Nanobody design against an MD-2-related lipid-recognition protein from Pomacea canaliculata

The surface covered by this nanobody was a largely hydrophobic patch of strands and loops on the MD-2-related lipid-recognition domain-containing protein of Pomacea canaliculata. All structures and effects described here came from computational prediction rather than measurement, and real binding may differ.

Target sequence: MTVVDVTQPRHPEPKSVVAVAEWTTLPSSFSAVSVCCVLLHVGQTARLRLLAAVAGSRDKVVKSVASNGTCATPGVLAFRVHDTYKVDASFTPEVDAETAVARVWAIVWSLKQAVDLKQPNVCASGLLTCPLKAGIPSNTSFTFHVDPPMTISSPLNVIIMFKLVNTEGESGEEEIFCVKSNIVIEPASSLTFVALV

Starting nanobody: EVQLQESGGGLVQAGGSLRLSCAASGSIGSTYAMGWYRQAPGKQREVVAVISGSGITLYVDSVKGRFTISRDNAKNTVYLQMNSLKPEDTAVYYCNVRLERDPDYEEWGKGTLVTVSS

Backbone model:
Amino acid sequence: MTVVDVTQPRHPEPKSVVAVAEWTTLPSSFSAVSVCCVLLHVGQTARLRLLAAVAGSRDKVVKSVASNGTCATPGVLAFRVHDTYKVDASFTPEVDAETAVARVWAIVWSLKQAVDLKQPNVCASGLLTCPLKAGIPSNTSFTFHVDPPMTISSPLNVIIMFKLVNTEGESGEEEIFCVKSNIVIEPASSLTFVALV
Amino acid sequence: EVQLQESGGGLVQAGGSLRLSCAASGSIGSTYAMGWYRQAPGKQREVVAVISGSGITLYVDSVKGRFTISRDNAKNTVYLQMNSLKPEDTAVYYCNVRLERDPDYEEWGKGTLVTVSS
């Protein structure tokens, strides 16, 4: 794997660097920041490292979750307060589902905060073809706005829990999948204030 | 299993101070986070302050600079020092714990009433 430095030192850098790197081939002496700054293009999506939410959760239904956040470390994306991001999910359901509603929580120590999604019902919004059929690969996407209940003054490690549910299951709500991932929330940009002027 | 007991609530005049304590029964060590929440009459429970197992803290903006969360891992106790109290701080205060490795595990205390008179 070839490491490409996208931070051109002699030109004005546009604003951000999105890292896409193959972790198994990089020298161990590279810093995590250097690895994350090796990106081919601004605005590309990168994959989050997924974990089971709890024992028995349907985490293996999910093939990948990717977003246009910036790379903080391998498998961990950074998201800036007051910015909006797109998330793409690929999964293969294990059960048939008539509906699909996305639910996301941000967890910081003892704080658990529901994340308001623009279009959480991914069937009704056309973000997913429904009904879902067991064994048939499916893709969906949604956007989210980063709006925590407190001022963030330095980067903050957060656990995101992402669940897709069928709200019309035989016993009520039925899990289609549930995964979690580590992310970083970054403080609002100082350019946000300048943009208001 | 963890059980939580808050203490230190009471009536105080505006500008005064109170210190809340919340003792956790059981031996969980430093791998869990603790926090303080409050609920005023007719309002939803809201976060006040949280503290990680390693002692890193977060505060909502309305209490920053006036309230201090701290913990004593040897006593399995979290504290909330509340200074410069205002009538709008009147609420039932709850402590909670959450496992850092398994954030679906949480426990809540029963609450302690703080009343700030004008």

Residues are numbered sequentially along each chain, without an antibody numbering scheme. In the starting model, the target's Trp109 lay against the binder's Ala33, Val50, Ser52, Ile56, Leu58 and Arg98. The neighbouring target residue, Ser110, took hydrogen bonds from CDR1, Tyr37 and Arg98. Further out, binder Asp61 hydrogen-bonded to target Thr151, and binder Asp104 formed a salt bridge with target Lys112. Every mutation was made in the nanobody, and each mutant was compared with its parent, the best design up to that point.

Once T57D and Y59H were introduced in CDR2, the nanobody became a tighter binder in the prediction. Before and after, position 57 only grazed target Trp109 and position 59 only grazed target Met150. The gains lay next door, where binder Val60 now packed on target Pro149 and Asp61 made a backbone hydrogen bond to it. The pair may have let the framework settle closer to that target loop. Both mutations were carried forward.

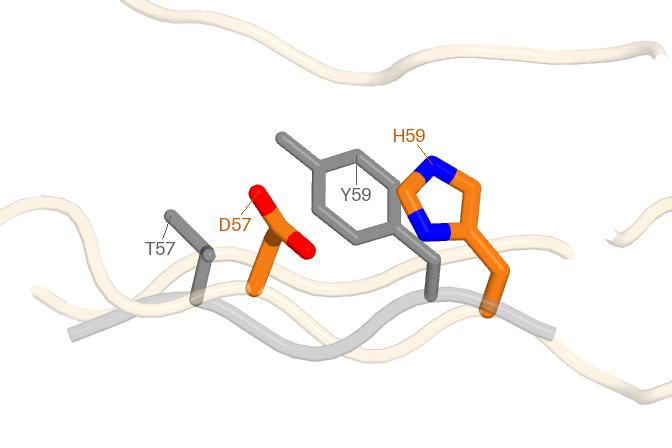
T57D and Y59H, with old side chains in gray and new ones in orange; target residues, blue in the close-ups, are too distant to appear here. Throughout, dashed lines are the polar contacts of just the one model drawn; the text follows the consensus of the predictions, so the two can differ.

As for S52R in CDR2, the binder ended up with far worse predicted binding. Ser52 had rested against target Trp109, whereas the arginine mutant could not be placed reliably on the target. A long, charged side chain probably did not fit so close to the indole ring.

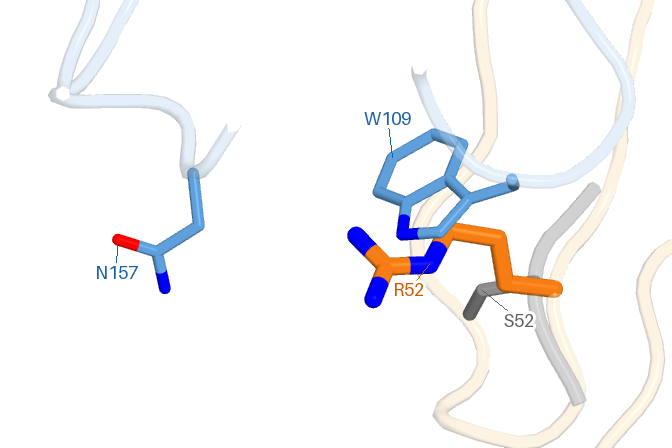
S52R overlaid on the parent's pose, with target Trp109 and Asn157.

All told, the R98Y variant was expected to bind the target much more weakly. Arg98 in CDR3 had hydrogen-bonded to the backbone of target Trp109 and Ser110 while lying against both and against Lys112. With tyrosine, no dependable binding mode emerged. A rigid ring presumably could not match arginine's flexible reach and multiple hydrogen-bond donors.

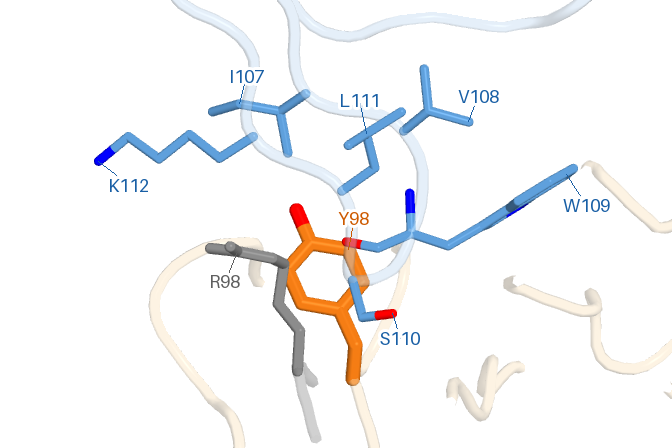
R98Y beside the target stretch from Ile107 to Lys112.

With G35L in CDR1 and N96L in CDR3, the nanobody became a far weaker binder in the model. Both original residues had sat at the edge of contact with target Ser110, and the mutant had no well-defined position. Two leucines may have crowded this small polar residue, although their effects could not be separated.

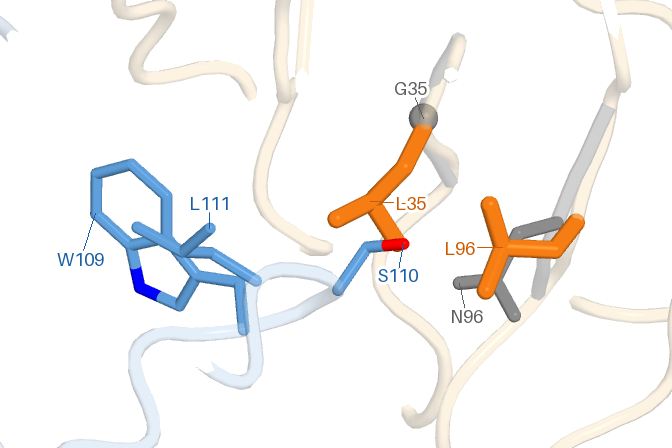
G35L and N96L overlaid on the parent's pose, with target Trp109, Ser110 and Leu111.

As for M34S in CDR1, the binder was predicted to bind better. Met34 had only brushed target Ser110, and the serine made no consistent contact, so the contacts did not explain the gain. This side chain usually points into the nanobody's core, suggesting an indirect effect on the shape of CDR1. The mutant became the parent.

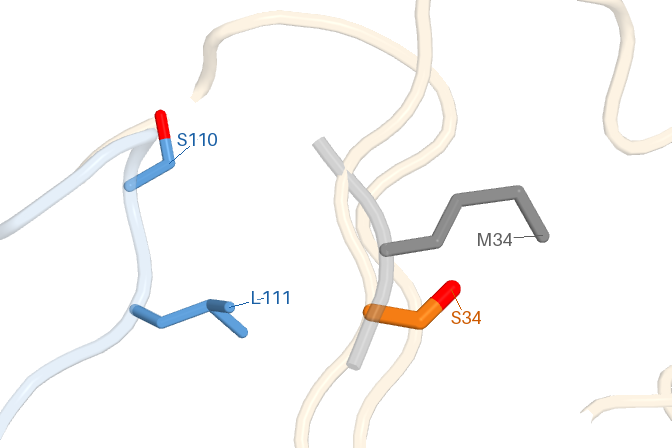
M34S with target Ser110 and Leu111.

On this parent, the R98Y variant was computed to bind far more weakly. Arg98 had packed on target Ser110 and hydrogen-bonded to its backbone, and tyrosine again left the complex without a credible arrangement. The Ser34 background thus made the ring no more acceptable.

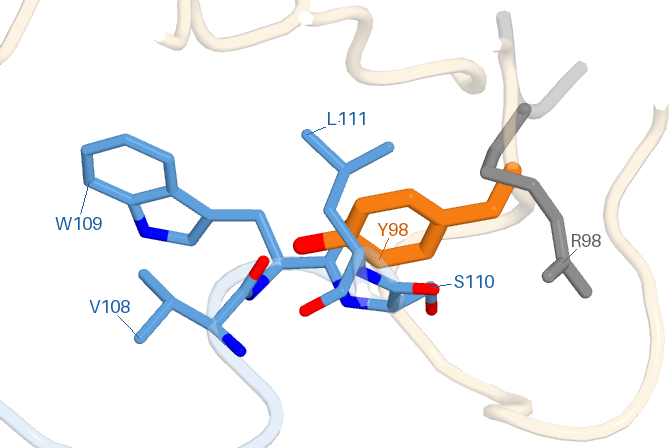
R98Y overlaid on the parent's pose, with target Val108 through Leu111.

Once G35D and N96G were introduced, predicted binding became much weaker. Neither position held a steady contact in this parent, yet the mutant could not be docked with any certainty. Possible causes were a carboxylate in a confined space or a loss of support at the base of CDR3.

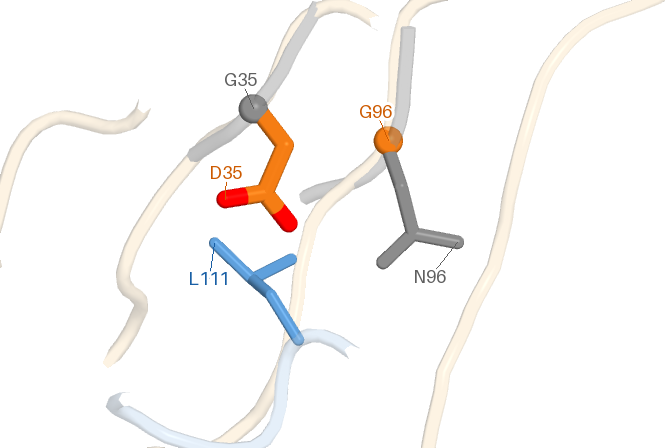
G35D and N96G overlaid on the parent's pose, with target Leu111.

As for G35S with R101N in CDR3, the binder ended up binding far worse in the prediction. Unlike the parent's glycine, Ser35 packed on target Ser110 and hydrogen-bonded to it through both backbone and side chain. Binder Pro103 also gained contact with target Ile159, while position 101 stayed clear of the target throughout. These contacts did not account for the loss, and showed that extra hydrogen bonds need not improve a design.

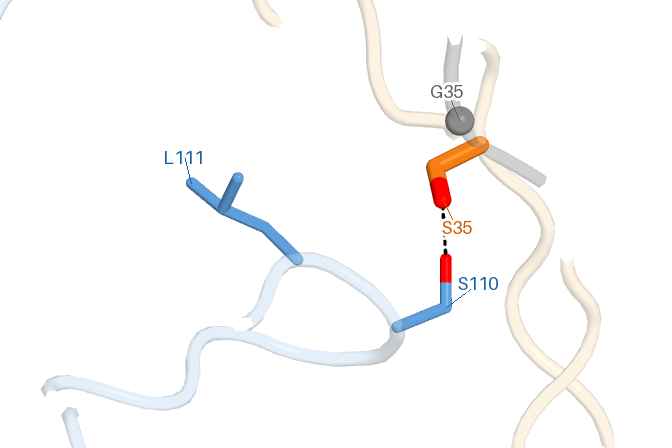
G35S with target Ser110 and Leu111.

The variant combining S52W with P103T in CDR3 was expected to bind much more weakly. Ser52 had packed on target Trp109, Pro103 had no lasting contact, and the mutant's placement was uncertain. Crowding against Trp109 was plausible, but so was a change in CDR3 shape.

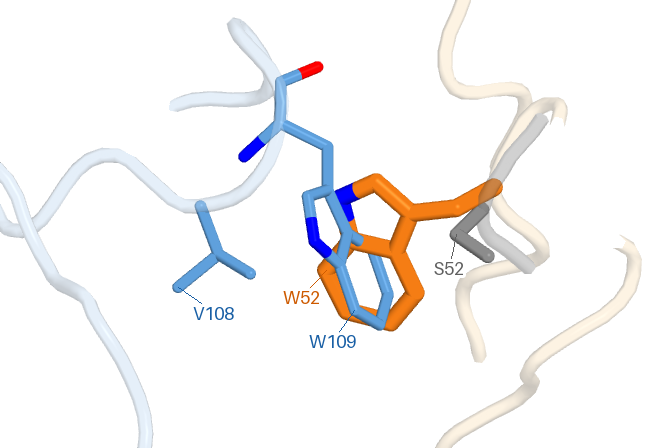
S52W overlaid on the parent's pose, with target Val108 and Trp109.

Once D104E was introduced in CDR3, the nanobody became a far weaker binder in the model. In this parent, Asp104 packed on target Val54, whereas the glutamate only skimmed target Ala53. The charge was unchanged, so the extra methylene may have spoiled a close fit against this target loop.

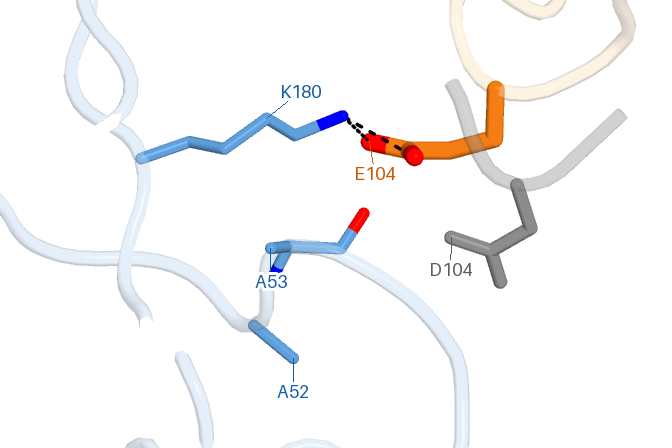
D104E, with the parent overlaid on the mutant's pose, near target Ala52, Ala53 and Lys180.

As for R98M with P103S, predicted binding ended up far worse. Met98 still packed on target Ser110 but could not make arginine's hydrogen bond to its backbone. Ser103, replacing a proline without steady contacts, packed on target Ile107 and hydrogen-bonded to target Lys180. These additions evidently did not offset the cost of one or both mutations.

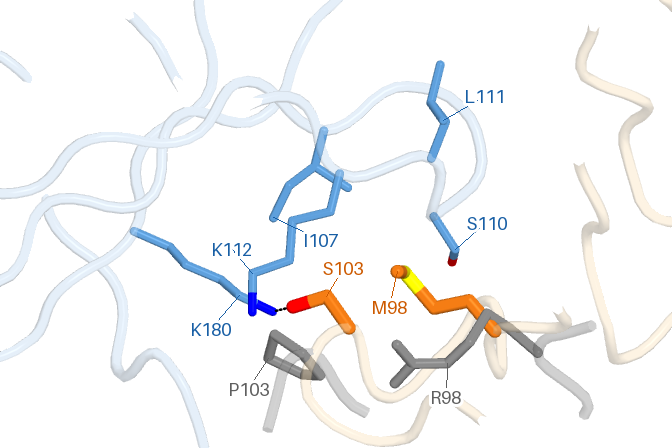
R98M and P103S, with the parent overlaid on the mutant's pose, among target Ile107, Ser110, Lys112 and Lys180.

Taken alone, the P103S variant was predicted to bind much more weakly. Neither proline nor serine touched the target consistently, which suggested that proline mattered by restraining the CDR3 backbone. This mutation was damaging enough by itself that the preceding loss could not be pinned on R98M.

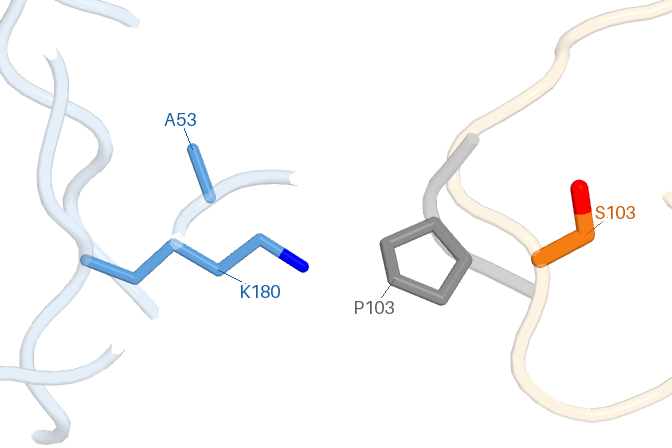
P103S with target Ala53 and Lys180.

With I51L in CDR2 and D102L in CDR3, the nanobody became a weaker binder in the prediction. Position 51 remained at the fringe of target Trp109, and position 102 remained without steady contact. Binder Tyr37 gained packing on target Leu111, but Arg98 lost its hydrogen bond to the target's Ser110 backbone. That polar contact may have been worth more than the added packing.

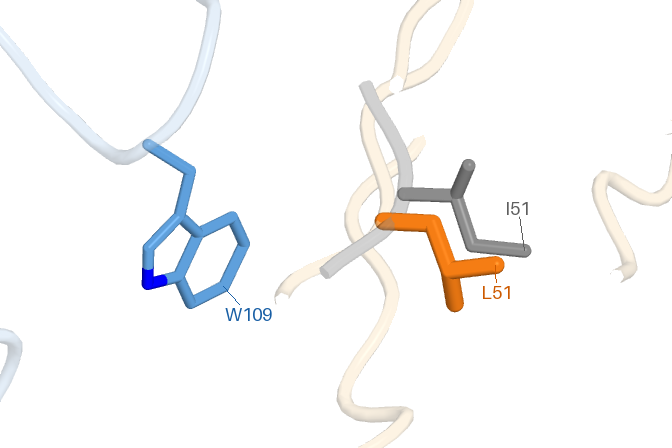
I51L with target Trp109.

As for T31G in CDR1 with D57T, the binder was expected to bind better. Position 31 had no regular contact in either form, and the restored Thr57 lightly touched target Trp109, which the parent's aspartate had not. Binder Tyr37 gained a hydrogen bond to the backbone of target Leu111. Glycine may have let CDR1 relax, or threonine may have suited the tryptophan's surroundings better than a charge. Both mutations were kept.

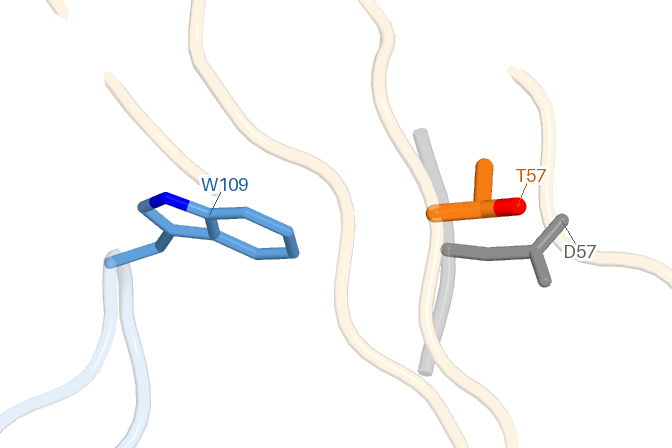
D57T with target Trp109.

All told, the variant carrying G35N and S52A bound far more weakly in the model. The parent's Gly35 made a backbone hydrogen bond to target Ser110 and its Ser52 packed on target Trp109, but the mutant had no trustworthy pose. Alanine is too small to cause crowding, so the likelier causes were the added side chain at 35 or the missing hydroxyl at 52.

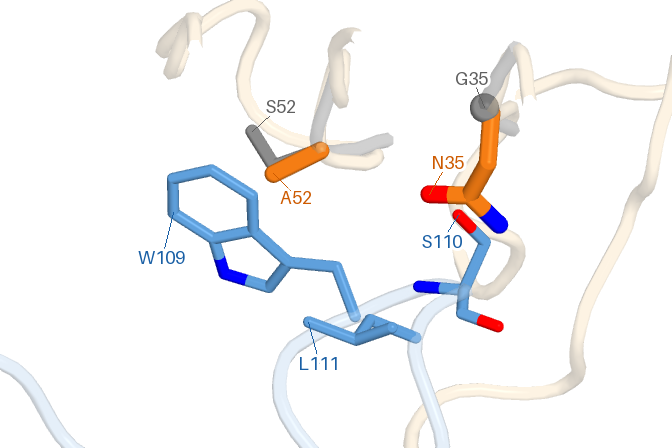
G35N and S52A overlaid on the parent's pose, with target Trp109, Ser110 and Leu111.

Once G35N and S52N were introduced together, predicted binding became far weaker. The same two parental contacts were at stake, and again no convincing complex formed. Keeping position 52 polar did not rescue G35N, though either asparagine could have been at fault.

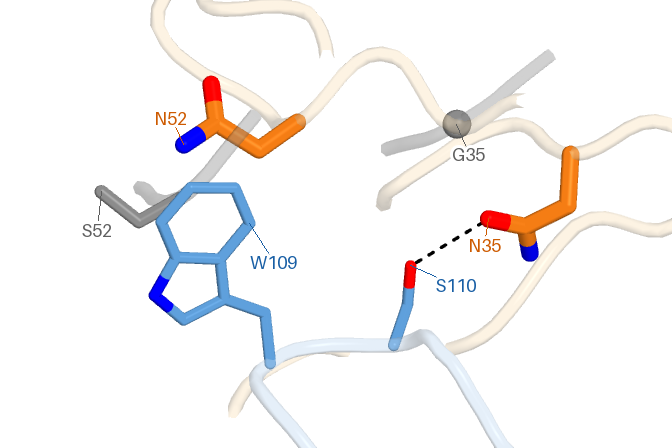
G35N and S52N with target Trp109 and Ser110.

As for S52F with P103F, the binder ended up with much worse expected binding. Ser52 had lain against target Trp109 and Pro103 had grazed target Ile107 and Ile159, while the mutant's position remained unresolved. Although these neighbours are hydrophobic, the rings may have lacked room, and CDR3 also lost its proline.

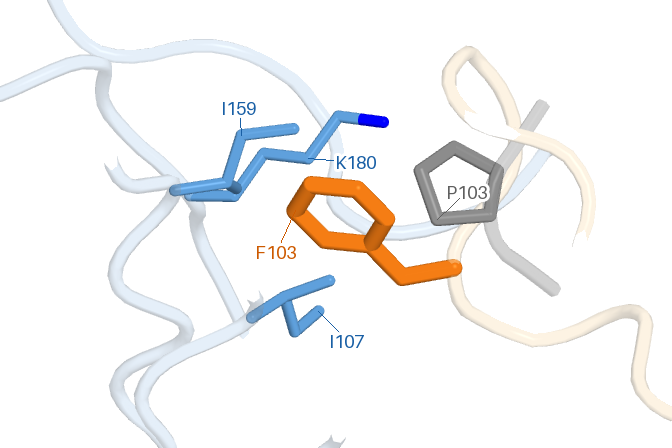
P103F overlaid on the parent's pose, with target Ile107, Ile159 and Lys180.

The best design overall carried T31G, M34S and Y59H, with position 57 back at threonine. It was predicted to bind far better than the start, and its interface was modelled with confidence.

Final nanobody: EVQLQESGGGLVQAGGSLRLSCAASGSIGSGYASGWYRQAPGKQREVVAVISGSGITLHVDSVKGRFTISRDNAKNTVYLQMNSLKPEDTAVYYCNVRLERDPDYEEWGKGTLVTVSS

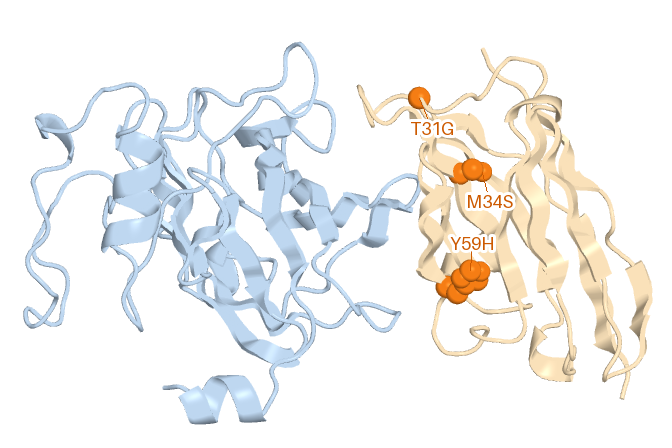
The final complex, with the target in pale blue, the binder in pale orange and side chains that differ from the start as orange spheres.

The predictions favored a binder built around target Trp109, Ser110 and Leu111. Trp109 was cradled by the binder's small or aliphatic Ala33, Val50, Ser52, Ile56 and Leu58, together with Arg98. Ser110 called for polar partners, namely the backbone of binder Ser34 and Gly35 and the side chains of Tyr37, Asn96 and Arg98. Leu111 took hydrophobic packing from binder Tyr37 and Val47. A second anchor lay at target Pro149 to Thr151, where binder Leu58 and Val60 supplied packing and Asp61 supplied hydrogen bonds.

The models favored keeping binder Ser52, Arg98, Pro103 and Asp104, since a single substitution at each was very costly. They also favored Gly35 and Asn96, though these were only changed alongside other residues. Added bulk near target Trp109 and Ser110, and loss of the CDR3 proline, were the changes to avoid. The predicted gains came instead from CDR1 and CDR2 side chains that had little direct contact with the target.